Q: What surface does the binder cover on this target, a winged helix-turn-helix transcriptional regulator from Bacillota?

Target: MESMTATAGILKLLANPVRLCLLQKLLGEGELNVSQITSCMDVSQSAISQHLAKLRLNGIVEARKAGNQVFYACRRDDIRDIMAALFKEER

Starting binder: DEEEEEEFEEEIQEIFEKAQRLFGGYNSRIFKTILLLILLALLADDDEDFLEIFEQILKENDDFRRFVRENPDPIKALFEMAREVRRRNQ

Here is the predicted structure of the unmutated complex.
């Protein structure tokens, strides 16, 4: 029951095309700043920043400040496993 | 409302039972992809978001894309059930 509830909460956050794509890119590239993400997505930088903030506040991604830039990464194995099942990516 | 919540849970269970009947004999990876997509269809904000998610996955998952090409009508019907349940409970 508790595991199903936690999984549903995660899937609710992933049930958005922009956030799903962001996670795919972060898992594939390791760590990216907003400028790097914006260059490969047809979504405004403002919208990308808002989605990243939501993922960070919910513990899905981590943020690291380096100078004037913020870099994002997803380091959760449960998220990686879900994404692999959806996109058929090898771990 | 307890009666409404019970109906919602029964509808979700019916969707997963139908998925098991239709695709439970397929390899476990394809079946797991289907189950996760049912959950995403139930949880997405609207049909447009889910369809865009579905297109992203078809683009990147060759085995699933082949599977959908070989089974278009049962797949469409299954995800329509999930989207219908979502719309009724929004």

A: It covers a largely nonpolar patch formed by the target's Leu11, Ala15, Pro17 and Leu20, together with Ala85, Leu86 and Phe87 near the C-terminus. The structures and binding effects here are all computed and would need confirming by experiment. Each mutant is compared with the parent, the best binder so far.

Q: What does Leu36Ile/Ile57His/Glu60Asp do? Binder Leu36 touches target Leu11 and Leu86, Ile57 touches Leu86 and Phe87, and Glu60 touches Phe87.

A: It scores far below the parent, with no reliable binding mode. Polar histidine may suit this nonpolar patch poorly, though any of the three could be responsible.

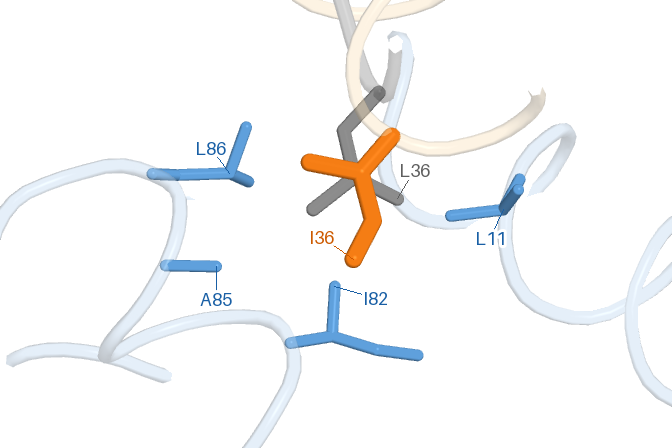
Leu36Ile beside target Leu11 and Leu86, with the old side chain gray, the new one orange and target residues blue. These views use one predicted model apiece and draw its polar contacts as dashes; some don't hold up in repeat predictions, and the text doesn't count them.

Q: And Ala44Val/Ile57Val/Asp62Ser? Binder Ala44 grazes target Ala15, Ile57 meets Leu86 and Phe87, and Asp62 has no stable contact.

A: This is predicted to strengthen binding and becomes the parent. Val44 packs against target Ala15, Val57 keeps both partners, and Ser62 hydrogen-bonds to Glu89. Binder Leu37 also reaches target Leu86. Closer nonpolar packing may help, but no substitution is isolated.

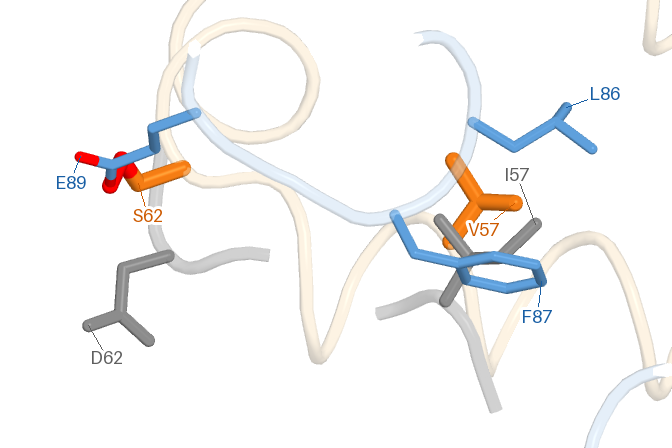
Ile57Val and Asp62Ser with target Leu86, Phe87 and Glu89.

Q: What about Asp49Met/Ile53Leu/Gln56Arg? Binder Asp49 and Ile53 rest on target Pro17, Ile53 also on Leu20, and Gln56 on Phe87.

A: It is predicted to be strongly deleterious. Met49 and Leu53 retain those partners, while Arg56 trades target Phe87 for hydrogen bonds to Gln24 and the Pro17 backbone. The added bonds evidently do not ensure a gain, and the cause is unclear.

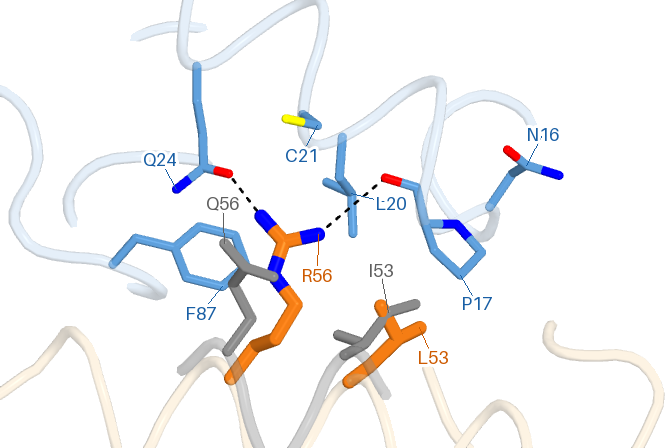
Gln56Arg and Ile53Leu near target Pro17, Leu20, Gln24 and Phe87.

Q: How does Gln13Tyr/Glu52Leu/Ser62Ala fare? These binder positions contact target Met1, Pro17 and Glu89, respectively.

A: It is predicted to be neutral, so the parent stays. Tyr13 has no lasting contact, Leu52 still meets target Pro17, and binder Arg29 gains a salt bridge to target Glu90. Ala62 loses the hydrogen bond, suggesting that bond is dispensable.

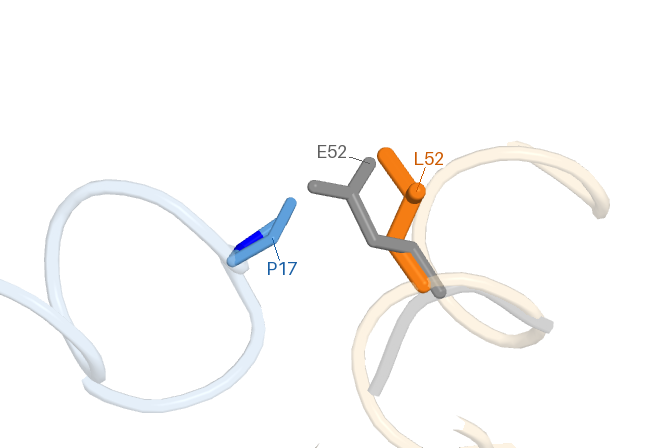
Glu52Leu beside target Pro17.

Q: What of Arg29Gln/Leu40Ile/Asn61Trp? Binder Arg29 brushes target Glu90, Leu40 sits against Leu11, Ala15 and Leu86, and Asn61 touches Phe87 and hydrogen-bonds to the Leu86 backbone.

A: Binding is predicted to weaken sharply, and no dependable complex emerges. Bulky tryptophan probably cannot reproduce asparagine's backbone bond, and isoleucine's earlier branch may fit position 40 badly.

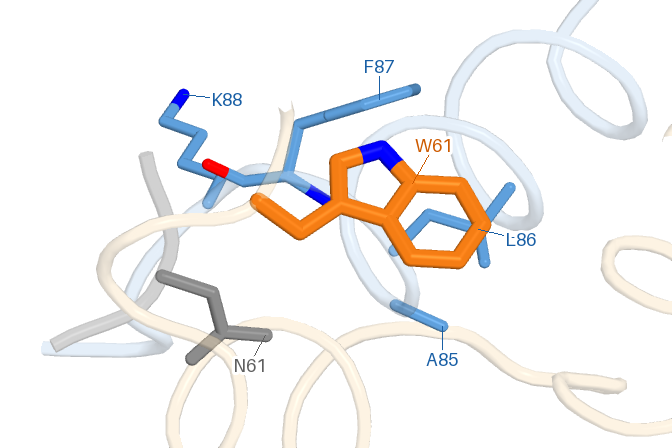
Asn61Trp overlaid on the parent's pose, near target Leu86 and Phe87.

Q: And Phe16Ser/Lys32Thr/Leu35Ser? Binder Phe16 and Leu35 lie against target Met4, and Lys32 against Ala85.

A: The mutant scores below the parent. Neither serine holds target Met4, Thr32 hardly reaches Ala85, and other contacts from the binder's first helix disappear. Short polar side chains probably leave this edge uncovered.

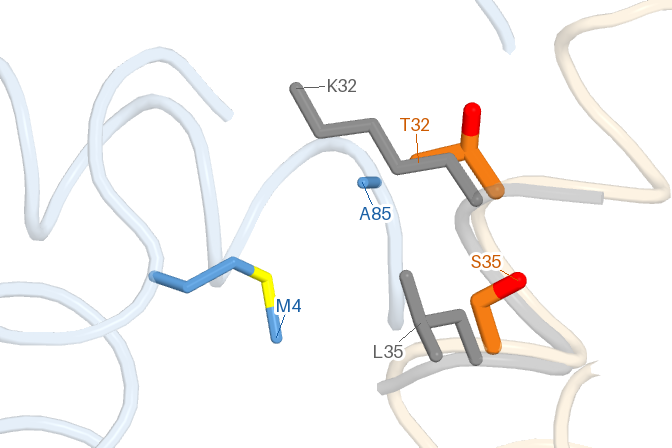
Lys32Thr and Leu35Ser with target Met4 and Ala85.

Q: What does Lys32Trp/Glu52Val/Glu60Leu do? The original binder residues touch target Ala85, Pro17 and Phe87, respectively.

A: It falls far below the parent and has no trustworthy pose. Tryptophan may crowd target Ala85, and valine favors helices less than glutamate does, but the causes cannot be separated.

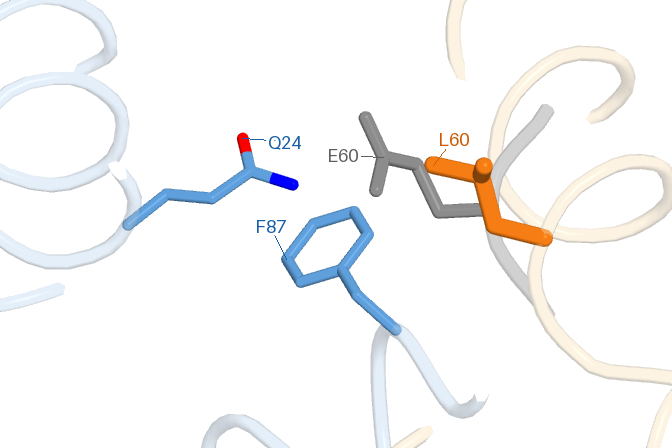
Glu60Leu near target Gln24 and Phe87.

Q: What about Glu9Ile/Lys59Glu/Glu60Gln? Binder Glu9 touches target Thr5, Lys59 has no regular partner, and Glu60 meets Phe87.

A: Predicted binding is essentially unchanged, and the parent is kept. Gln60 retains target Phe87 and adds a hydrogen bond to Gln24, while Ile9 and Glu59 make no stable contact. Losses along the binder's first helix may offset the gain.

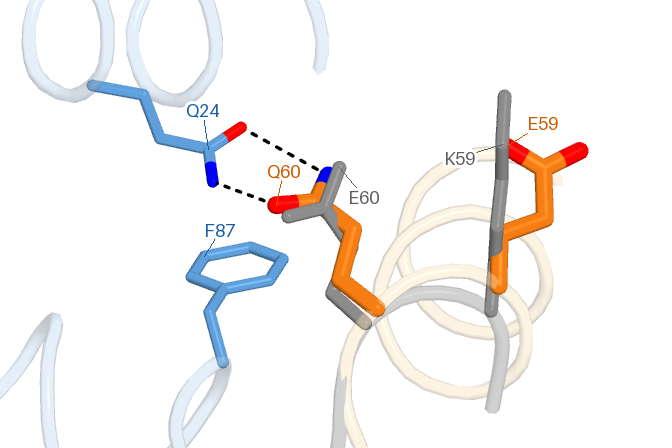
Glu60Gln and Lys59Glu with target Gln24 and Phe87.

Q: And Phe8Val/Leu36Met/Glu52Val? Binder Phe8 contacts target Ala8, Leu36 bridges Leu11 and Leu86, and Glu52 meets Pro17.

A: This is predicted to weaken binding. Val8 loses its contact, Met36 exchanges target Leu11 for Thr7, and Val52 stays on Pro17. Since the isoleucine mutant also suffers, leucine's shape may matter at 36.

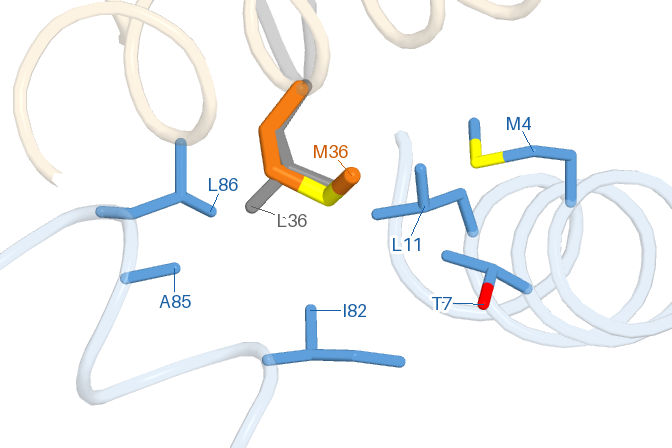
Leu36Met among target Thr7, Leu11 and Leu86.

Q: How about Leu43Pro/Ser62Ala/Asp63Ser? Binder Leu43 covers target Leu11 and Lys12, Ser62 hydrogen-bonds to Glu89, and Asp63 skims Glu89.

A: The predicted effect is severely deleterious. Pro43 touches target Lys12 and Ala15 but loses Leu11, Ala62 makes no lasting contact, and Ser63 grazes Glu90. Helix-breaking proline is the likeliest cause, as Ser62Ala also occurs in a neutral mutant.

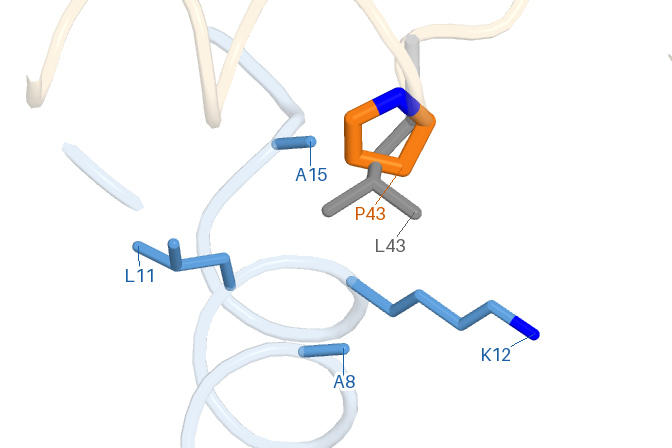
Leu43Pro near target Leu11, Lys12 and Ala15.

Q: What of Leu40Met/Leu43Asn/Gln56Val? Binder Leu40 contacts target Leu11, Ala15 and Leu86, Leu43 contacts Leu11 and Lys12, and Gln56 contacts Phe87.

A: It scores below the parent. Met40 keeps target Ala15 but swaps Leu11 and Leu86 for Leu14 and Leu20. Asn43 loses Lys12, and Val56 stays on Phe87. The two leucines probably fit this nonpolar center better.

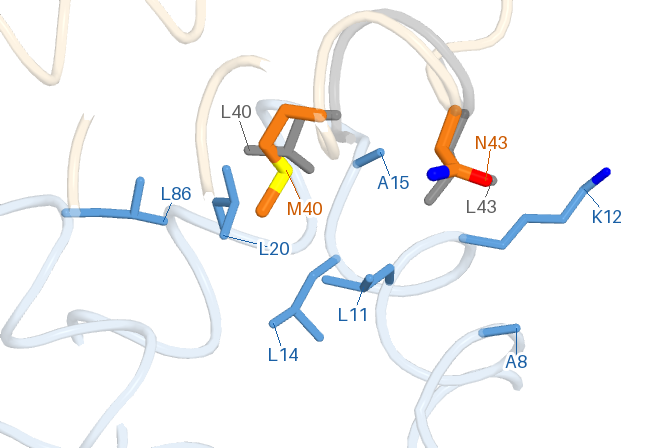
Leu40Met and Leu43Asn among target Leu11, Lys12, Leu14, Ala15, Leu20 and Leu86.

Q: And Glu52Arg/Ile53Arg/Gln56Met? Binder Glu52 and Ile53 share target Pro17, Ile53 also reaches Leu20, and Gln56 touches Phe87.

A: A large weakening of binding is predicted, with no credible docked arrangement. Arg53 would press a long, charged side chain against nonpolar residues, making it a plausible cause.

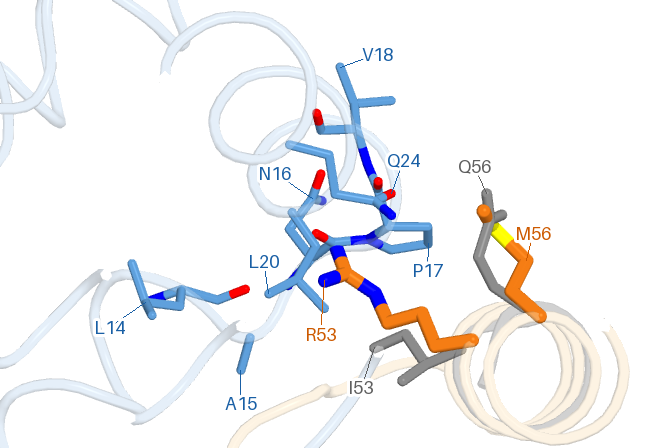
Ile53Arg and Gln56Met overlaid on the parent's pose, near target Pro17, Leu20 and Gln24.

Q: What does Arg29Met/Leu40Asn/Val57Ser do? Binder Arg29 brushes target Glu90, Leu40 meets Leu11, Ala15 and Leu86, and Val57 meets Leu86 and Phe87.

A: It scores far below the parent and cannot be placed reliably. Two polar replacements around target Leu86 probably give up packing and bury groups without hydrogen-bond partners.

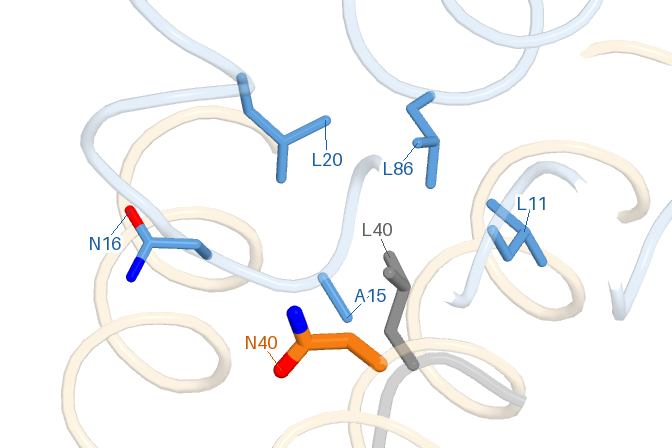
Leu40Asn overlaid on the parent's pose, near target Leu11, Ala15 and Leu86.

Q: What about Glu9Gln/Phe16Ala/Val57Pro? Binder Glu9 touches target Thr5, Phe16 touches Met4, and Val57 touches Leu86 and Phe87.

A: This is predicted to be highly deleterious, leaving no convincing complex. Proline likely distorts the binder's third helix, and alanine removes a ring that covers target Met4.

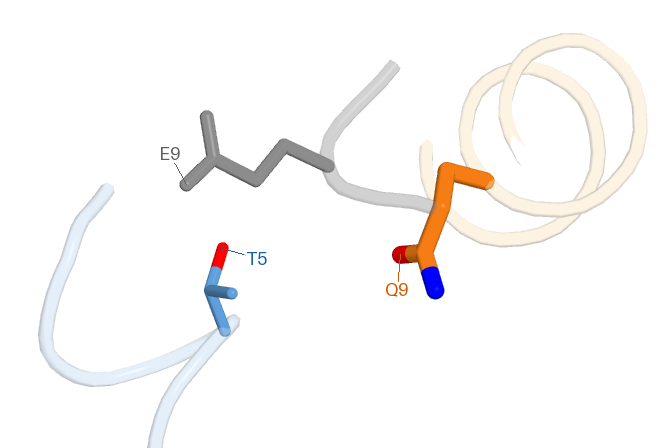
Glu9Gln overlaid on the parent's pose, beside target Thr5.

Q: And Gln13Met/Ala41Ile/Glu60Gln? Binder Gln13 meets target Met1, Ala41 has no stable contact, and Glu60 meets Phe87.

A: It scores level with the parent, which remains in place. Met13 and Ile41 do not engage the target steadily. Gln60 again bonds to target Gln24 and keeps Phe87, and again the binder's first helix sheds contacts.

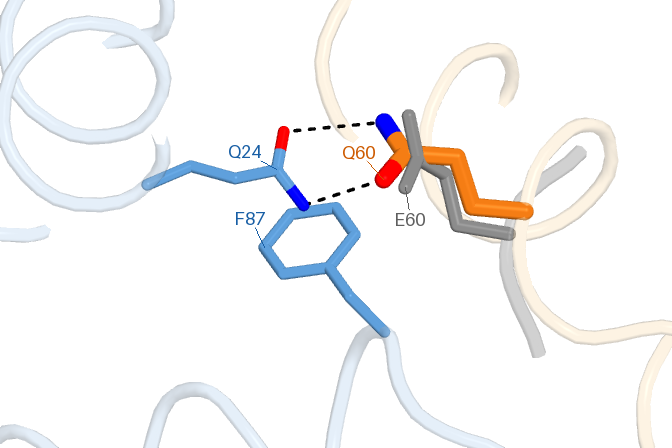
Glu60Gln with target Gln24 and Phe87.

Q: How does Arg29Gln/Leu35Ile/Leu40Lys fare? Binder Arg29 skims target Glu90, Leu35 touches Met4, and Leu40 contacts Leu11, Ala15 and Leu86.

A: Binding is predicted to weaken greatly, and the pose is uncertain. Lys40 would probably bury a charge between the target's leucines.

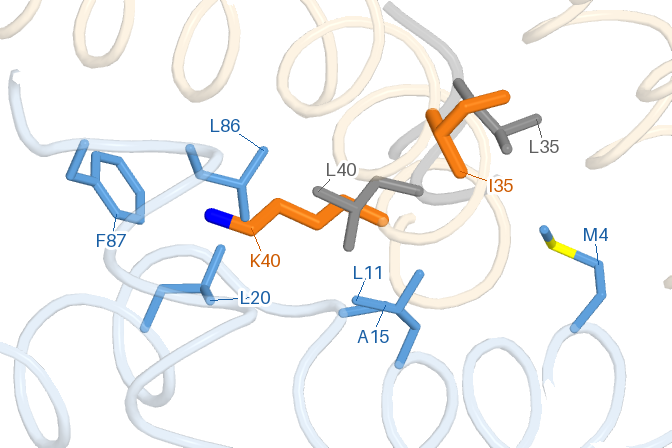
Leu40Lys and Leu35Ile overlaid on the parent's pose, near target Met4, Leu11, Ala15 and Leu86.

Q: What of Arg29His/Gln56Met/Glu60Gln? Binder Arg29 grazes target Glu90, while Gln56 and Glu60 lie against Phe87.

A: It is predicted to be beneficial and becomes the parent. His29 packs against target Ala85 and Glu90 and hydrogen-bonds to the Lys88 backbone. Met56 spans Pro17 and Phe87, and Gln60 keeps Phe87 and bonds to Gln24. Binder Asp63 gains a bond to the target's Glu90 backbone, despite their like charges. Glu60Gln also appears in two neutral mutants, and Gln56Met in a deleterious one, so the gain may come from His29 or from the combination.

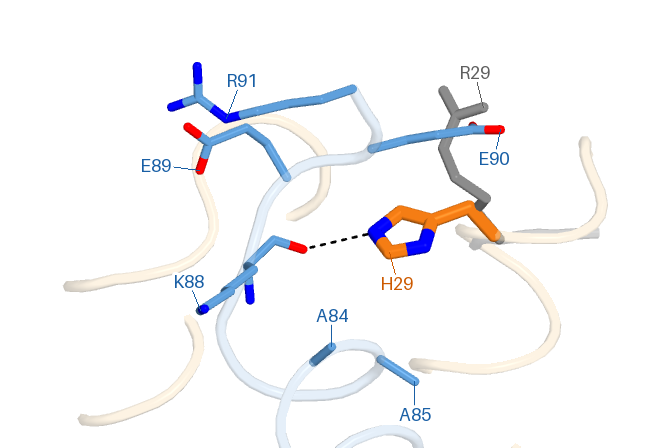
Arg29His near target Ala85, Lys88 and Glu90.

Q: Which design is best overall?

A: That one, which carries Arg29His/Ala44Val/Gln56Met/Ile57Val/Glu60Gln/Asp62Ser. It scores above the starting binder, and its interface is predicted with confidence.

Final binder: DEEEEEEFEEEIQEIFEKAQRLFGGYNSHIFKTILLLILLALLVDDDEDFLEIFEMVLKQNSDFRRFVRENPDPIKALFEMAREVRRRNQ

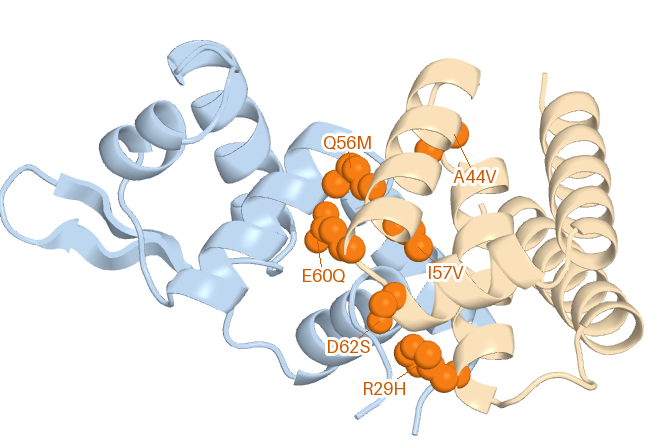
The final complex, with the target pale blue, the binder pale orange and side chains that differ from the start as orange spheres.

Q: What does this target want from a binder?

A: The predictions favor leucines at binder positions 36, 40 and 43 over target Leu11, Ala15 and Leu86, with Val44 alongside. They favor nonpolar Ile53, Met56 and Val57 across target Pro17, Leu20 and Phe87, and binder Phe16 and Leu35 covering target Met4. At the rim, the preferred design hydrogen-bonds to the target's backbone through His29, Thr33 and Asn61, and to target Gln24 through Gln60.

They disfavor polar or charged side chains at binder positions 40, 53 and 57, prolines in the contacting helices, and even conservative replacements of Leu36 or Leu40. Because the substitutions always come in groups, each of these preferences remains an inference.